Single substitutions in a minibinder against a Chloroflexota ester cyclase

The target was an ester cyclase from Chloroflexota.

Target sequence: MRRGDFNKKNVDALGDFLAEDIVDHNPPPNVEPGIAGIKVMFREFFAAFPDMSVQVDDLIAEGDKVVMRVTTTGTHQGDFMGIAATGKKVSFGEIHILRIADGKMAEHWGVEDQMGMMQQLGVIPS

Starting binder sequence: RRRRRRRENIKVLADQIIDFVENGGSNMSDDDKDRVKSEARYLKDNVDDEDSDDPQDLARLVELVWIIIV

The two are predicted to dock like this:
Amino acid sequence: MRRGDFNKKNVDALGDFLAEDIVDHNPPPNVEPGIAGIKVMFREFFAAFPDMSVQVDDLIAEGDKVVMRVTTTGTHQGDFMGIAATGKKVSFGEIHILRIADGKMAEHWGVEDQMGMMQQLGVIPS
Amino acid sequence: RRRRRRRENIKVLADQIIDFVENGGSNMSDDDKDRVKSEARYLKDNVDDEDSDDPQDLARLVELVWIIIV
Repeated sequence: MRRGDFNKKNVDALGDFLAEDIVDHNPPPNVEPGIAGIKVMFREFFAAFPDMSVQVDDLIAEGDKVVMRVTTTGTHQGDFMGIAATGKKVSFGEIHILRIADGKMAEHWGVEDQMGMMQQLGVIPS
Repeated sequence: RRRRRRRENIKVLADQIIDFVENGGSNMSDDDKDRVKSEARYLKDNVDDEDSDDPQDLARLVELVWIIIV
């Protein structure tokens, strides 16, 4: 039983804040484009890391673009990218750039420290 | 021109955040809801101040969306 674990994930809210024609320049593999694919990605990630938490480390903005540098933490408790639950905790950095148009997120660029995460999961050497 | 577009983005996004927190299926605590609403309202109410930092205010609103989703 996971203590302190509760579901705060509001994936359905993405439709209120993402543009219908949102463009993701760095999509994860094997997701459909647009809001539907983004929702699937978040649902799959939250299922694998039910206690996922994100700390925003930097906010930078110019014009209509916003940059967030974040640290994501969680415990690997479900299948993720073909890797069965390891029970290990992860902490990894991400950088996201969003272009805002008409009050909605219209474009996304993003990178994640996947090597660091895989090392922490013990599936590749550190 | 860019300033006017950013101010409109701030107004629209702030309203969407407030509306979601008040009427949506959020699982947020009451304290988090109050904090998010208060911050979004503050940013909206101050958007026409010539001394405001519009790019940073827009970034703060995007951060609030992130808090809602995650």

All structures were computer-generated, and the effects on binding were predicted from them rather than measured.

The first design introduced V70L at the binder's C-terminus, where valine lay against target V54. Predicted affinity seemed to stay where it was. Leucine reached target F42 and F46 as well as V54, but the wider contact brought no evident benefit, and the starting binder remained the reference.

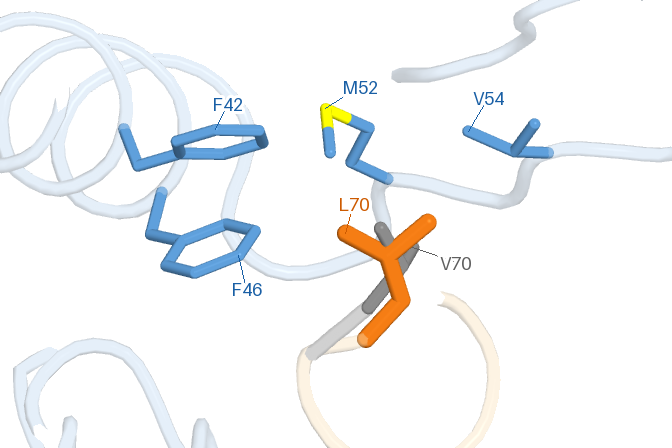
V70L is shown near target F42, F46, M52 and V54, with the old side chain gray, the new one orange and target residues blue. In every panel, a dashed line is a polar contact in that particular model; the discussion ignores those that don't recur across predictions.

L13T replaced a leucine in the binder's first helix that touched target F17 and G103. The variant's predicted affinity was lower than that of the reference. Threonine hydrogen-bonded to the G103 backbone but gave up the leucine's packing. Its smaller nonpolar surface and weaker helical preference probably outweighed that bond and new contacts elsewhere with target F6 and K8.

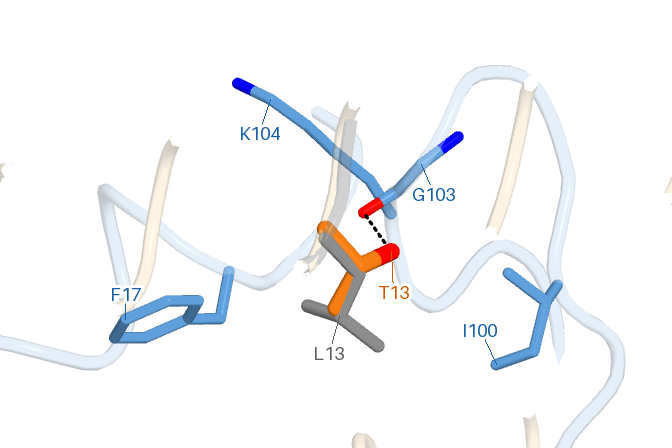
L13T is shown with target F17, I100, G103 and K104.

A59M enlarged an alanine in the binder's third helix that sat against target L59 and V66. With this substitution, predicted affinity fell sharply. Methionine touched target L59 and I60 but not V66, while binder Q56 lost its hydrogen bond to the target L59 backbone and binder E63 left target V56. The longer side chain probably did not fit.

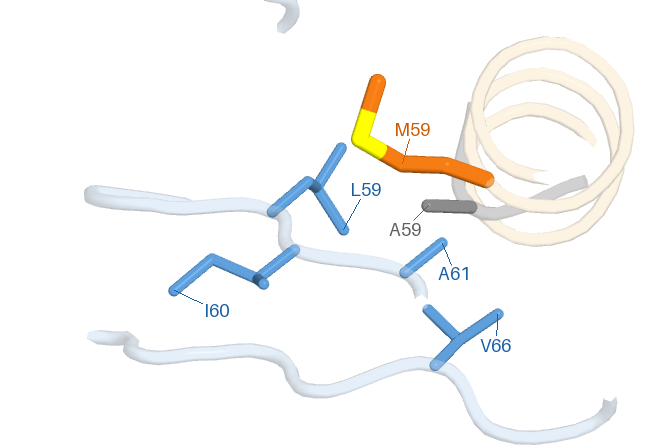
A59M is shown with target L59, I60, A61 and V66.

A59L placed leucine at the same site, against target L59 and V66. Relative to the reference, modelled binding deteriorated greatly. Leucine added target I60 and A61, but the binder's Q56 hydrogen bond disappeared again, as did the packing of binder P55 on target A61 and binder L58 on target I100. Bulk here appeared to push neighboring residues off the target.

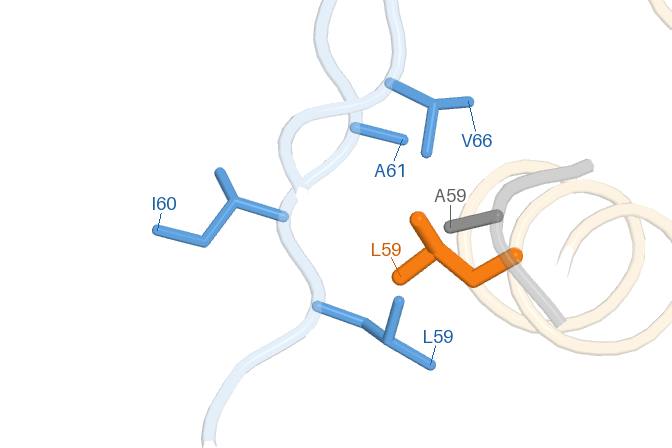
A59L is shown with target L59, I60, A61 and V66.

I69Q altered the end of the third helix, where isoleucine contacted target L14 and F42 and shared a backbone hydrogen bond with target N10. The substitution appeared to leave predicted affinity lower. Glutamine kept only the L14 contact, and binder W66 lost target F42. A polar side chain was probably less able to anchor the helix on this nonpolar patch.

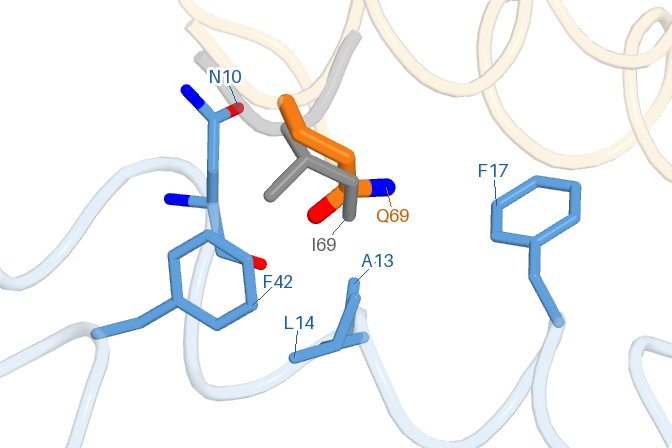
I69Q is shown with target N10, A13, L14, F17 and F42.

Q16H changed a first-helix glutamine that rested on target F17. Compared with the reference, the variant had higher predicted affinity. Histidine retained F17 and reached target G103 and K104, although binder L13 lost contact with F17. The flat, polar ring may have suited a site between an aromatic residue and a polar turn. Q16H was carried forward in the new reference.

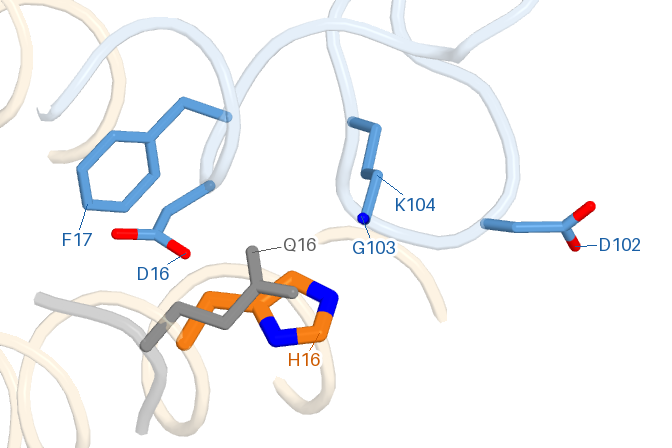
Q16H is shown with target D16, F17, D102, G103 and K104.

N27L replaced a binder loop asparagine that only grazed target F6, K8, K9 and N10. When leucine was introduced, predicted affinity held. It merely brushed K9 and N10, polar residues that presumably offered it little to bury against.

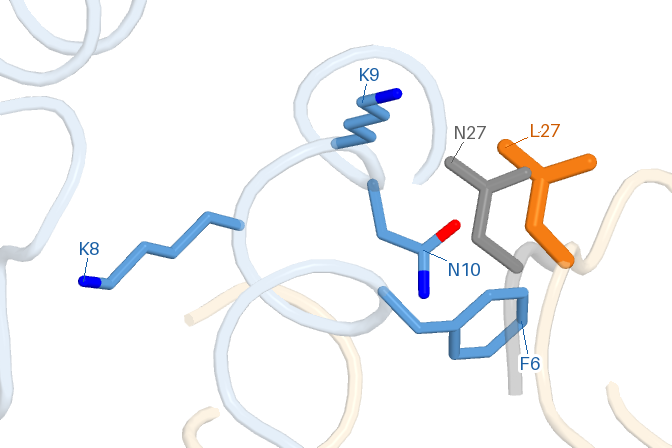
N27L is shown with target F6, K8, K9 and N10.

D32Y changed an aspartate in the binder's second helix that had no consistent target contact. Relative to the reference, computed binding persisted unchanged. Tyrosine found no lasting partner either, and the loss of packing between binder H16 and target G103, and between binder F20 and target D16, had no apparent cost.

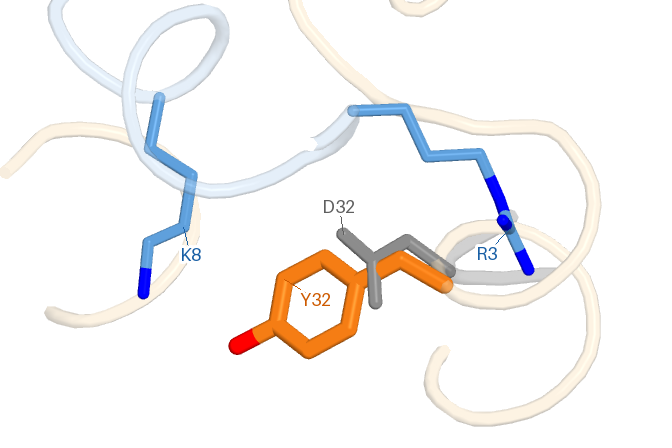
D32Y is shown with target R3 and K8.

D32N neutralized the same unengaged aspartate. This seemed to leave predicted affinity as it was. Asparagine also made no stable contact, while binder N9 gained one with target A101. The aspartate's charge had apparently contributed little.

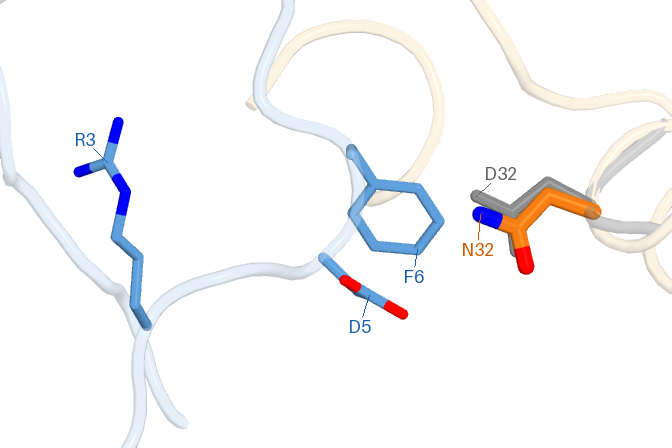
D32N is shown with target R3, D5 and F6.

E63L replaced a third-helix glutamate lying across target V56 and L59. The variant's predicted affinity was about that of the reference. Leucine touched the same residues, suggesting that glutamate's aliphatic stem already supplied the useful packing.

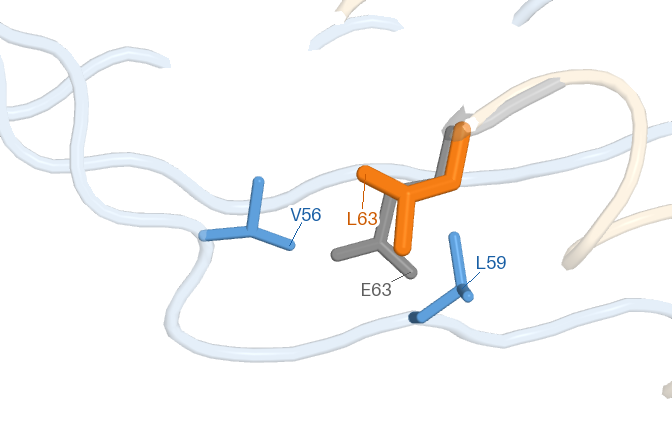
E63L is shown with target V56 and L59.

R5L removed a first-helix arginine in marginal contact with target D64. With leucine in place, computed affinity held steady. The new side chain had no regular target contact, so the loose pairing of opposite charges had probably mattered little.

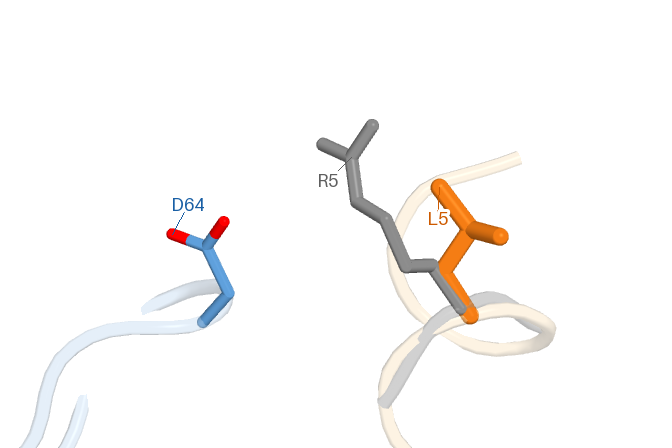
R5L is shown with target D64.

I69P replaced the binder isoleucine that, in this reference, touched target L14 and hydrogen-bonded through its backbone to target N10. Modelled binding deteriorated. Proline only skimmed N10, and the binder shifted, losing contacts with target F17, V54 and M68 along its third helix while forming others. Proline lacks a backbone amide hydrogen and distorts helices, which probably unseated this end.

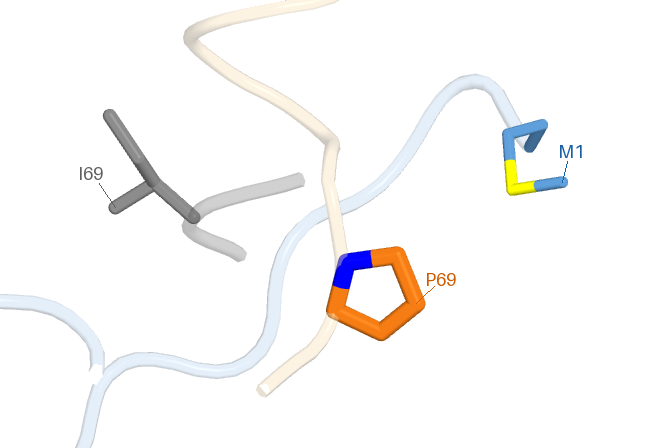
I69P is shown with target M1, with the old binder laid onto the new pose.

A59L was next tested alongside Q16H, again replacing the alanine against target L59 and V66. It appeared to leave predicted affinity far lower. Leucine once more added target I60 and A61, but binder V62 lost target M68 and binder E63 lost target V56. Crowding remained the likely explanation.

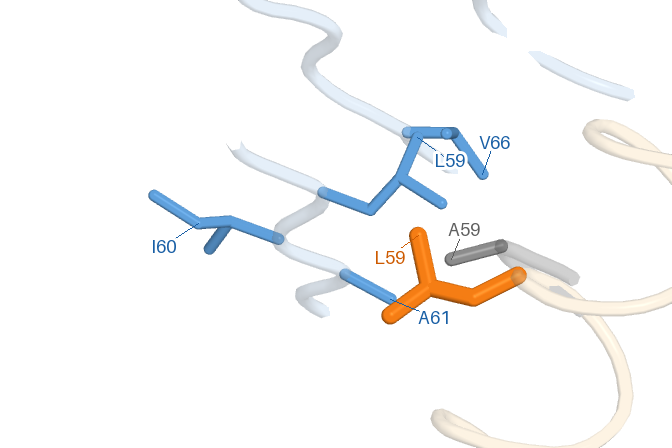
A59L is shown with target L59, I60, A61 and V66.

D32E lengthened the binder's second-helix aspartate, which still lacked a stable partner. The variant's predicted affinity exceeded that of the reference. Glutamate formed a salt bridge with target K8, and binder N27 gained a hydrogen bond to that lysine's backbone. Because aspartate, asparagine and tyrosine had not engaged the target, both negative charge and reach seemed necessary. Q16H/D32E became the reference.

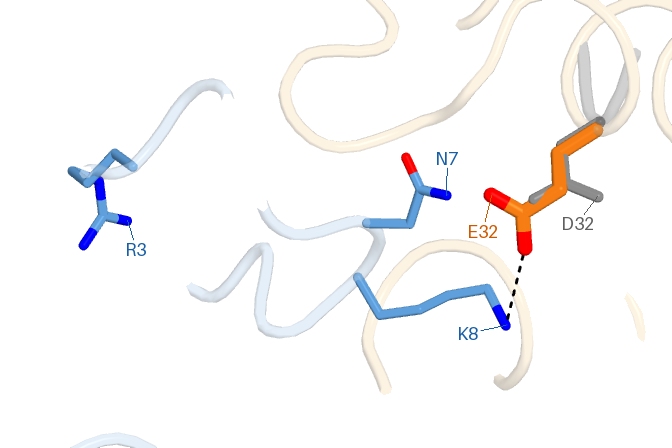
D32E is shown with target R3, N7 and K8.

E63K reversed the charge of the binder glutamate resting on target V56 and L59. When lysine was introduced, predicted affinity held. It kept the same contacts, as leucine had, suggesting that this position packed through its carbon chain regardless of charge.

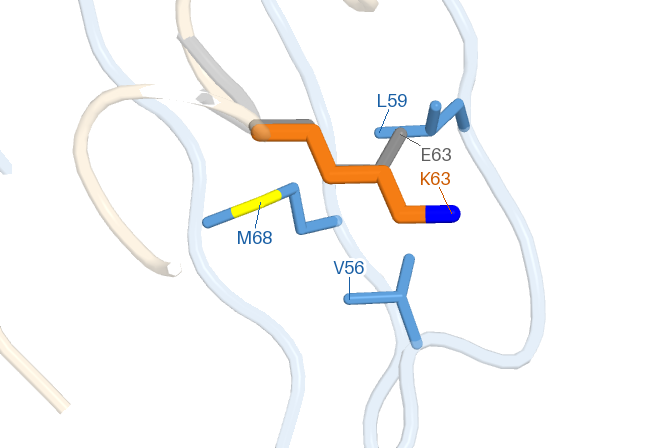
E63K is shown with target V56, L59 and M68.

W66L shrank a third-helix tryptophan that covered target F42, V54 and M68. Relative to the reference, modelled binding was essentially unchanged. Leucine made only glancing contact with target V54, V56 and M68. The contacts did not explain why the lost packing was tolerated.

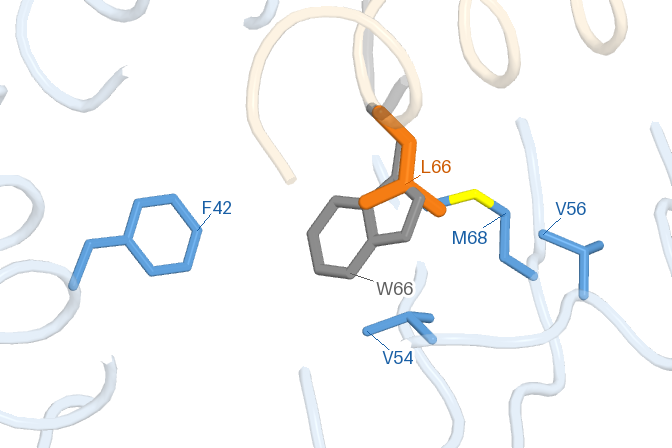
W66L is shown with target F42, V54, V56 and M68.

L58K put a charge on the third helix where leucine nestled against target D64, V66 and I100. The substitution seemed to leave predicted affinity much lower. Lysine retained V66 and I100 and hydrogen-bonded to the target G63 backbone, but binder N9 lost its packing on I100 and its bond to that residue's backbone. Placing a charge on nonpolar surface and disturbing N9 were the likely costs.

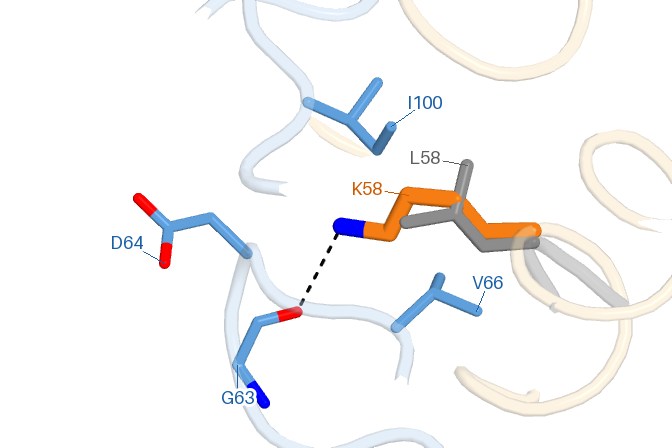
L58K is shown with target G63, D64, V66 and I100.

S29L replaced a binder loop serine with no persistent target contact. The variant's computed affinity was about the same as that of the reference. Leucine lay against target R2, a contact near the chain terminus that was perhaps too peripheral to help.

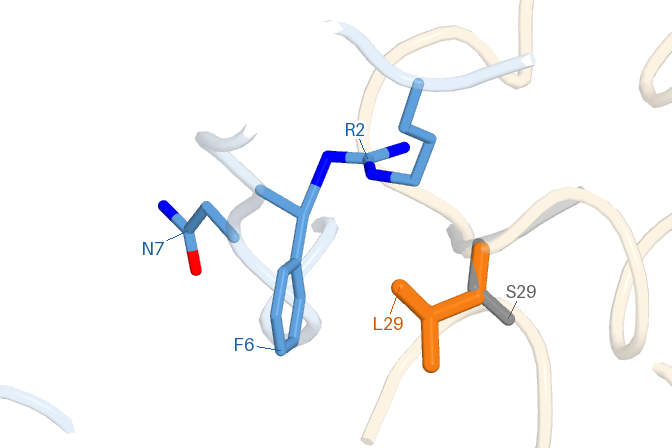
S29L is shown with target R2, F6 and N7.

L58R substituted arginine for the binder leucine touching target D64, V66 and I100. With this change, predicted affinity fell steeply. Arginine hydrogen-bonded to the target G63 backbone but kept none of the leucine's packing, and binder N9 again lost its hold on I100. As with lysine, a long, charged side chain seemed poorly suited to the site.

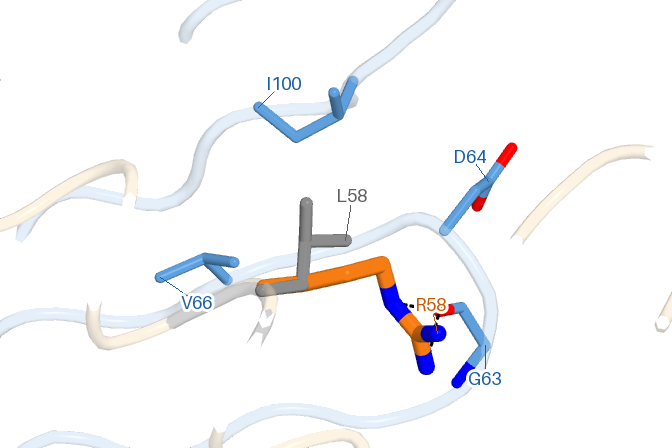
L58R is shown with target G63, D64, V66 and I100.

The best design overall was Q16H/D32E, which had a confidently modelled interface and was predicted to bind far better than the starting binder.

Final binder sequence: RRRRRRRENIKVLADHIIDFVENGGSNMSDDEKDRVKSEARYLKDNVDDEDSDDPQDLARLVELVWIIIV

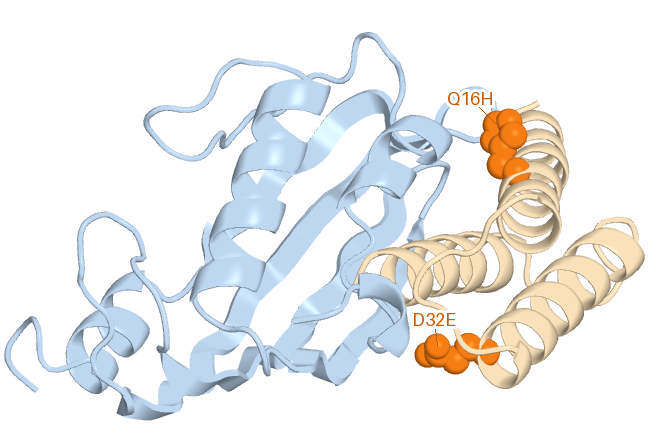
The final complex is shown with the target pale blue, the binder pale orange and the Q16H/D32E side chains as orange spheres.

The predictions favored a close, nonpolar fit between the binder's third helix and the target. They preferred leucine at binder position 58 against target V66 and I100, a small alanine at 59 against target L59 and V66, and isoleucine at 69 against target L14 and F42, with its backbone bonded to target N10. In the first helix they favored leucine at 13 and histidine at 16, the latter spanning target F17, G103 and K104. In the second they favored glutamate at 32, an acid long enough to reach target K8. Binder N9, which bonded to the target backbone at I100, D102 and G103, and the nonpolar binder residues V12, I17, F20, V62, V65 and I68 also lined the interface but were not varied.

The predictions weighed most heavily against bulk at binder position 59 and positive charge at 58, and also against threonine at 13 and glutamine or proline at 69. Positions 5, 27, 29, 63, 66 and 70 tolerated the substitutions tested, but leucine at any of them brought no predicted gain.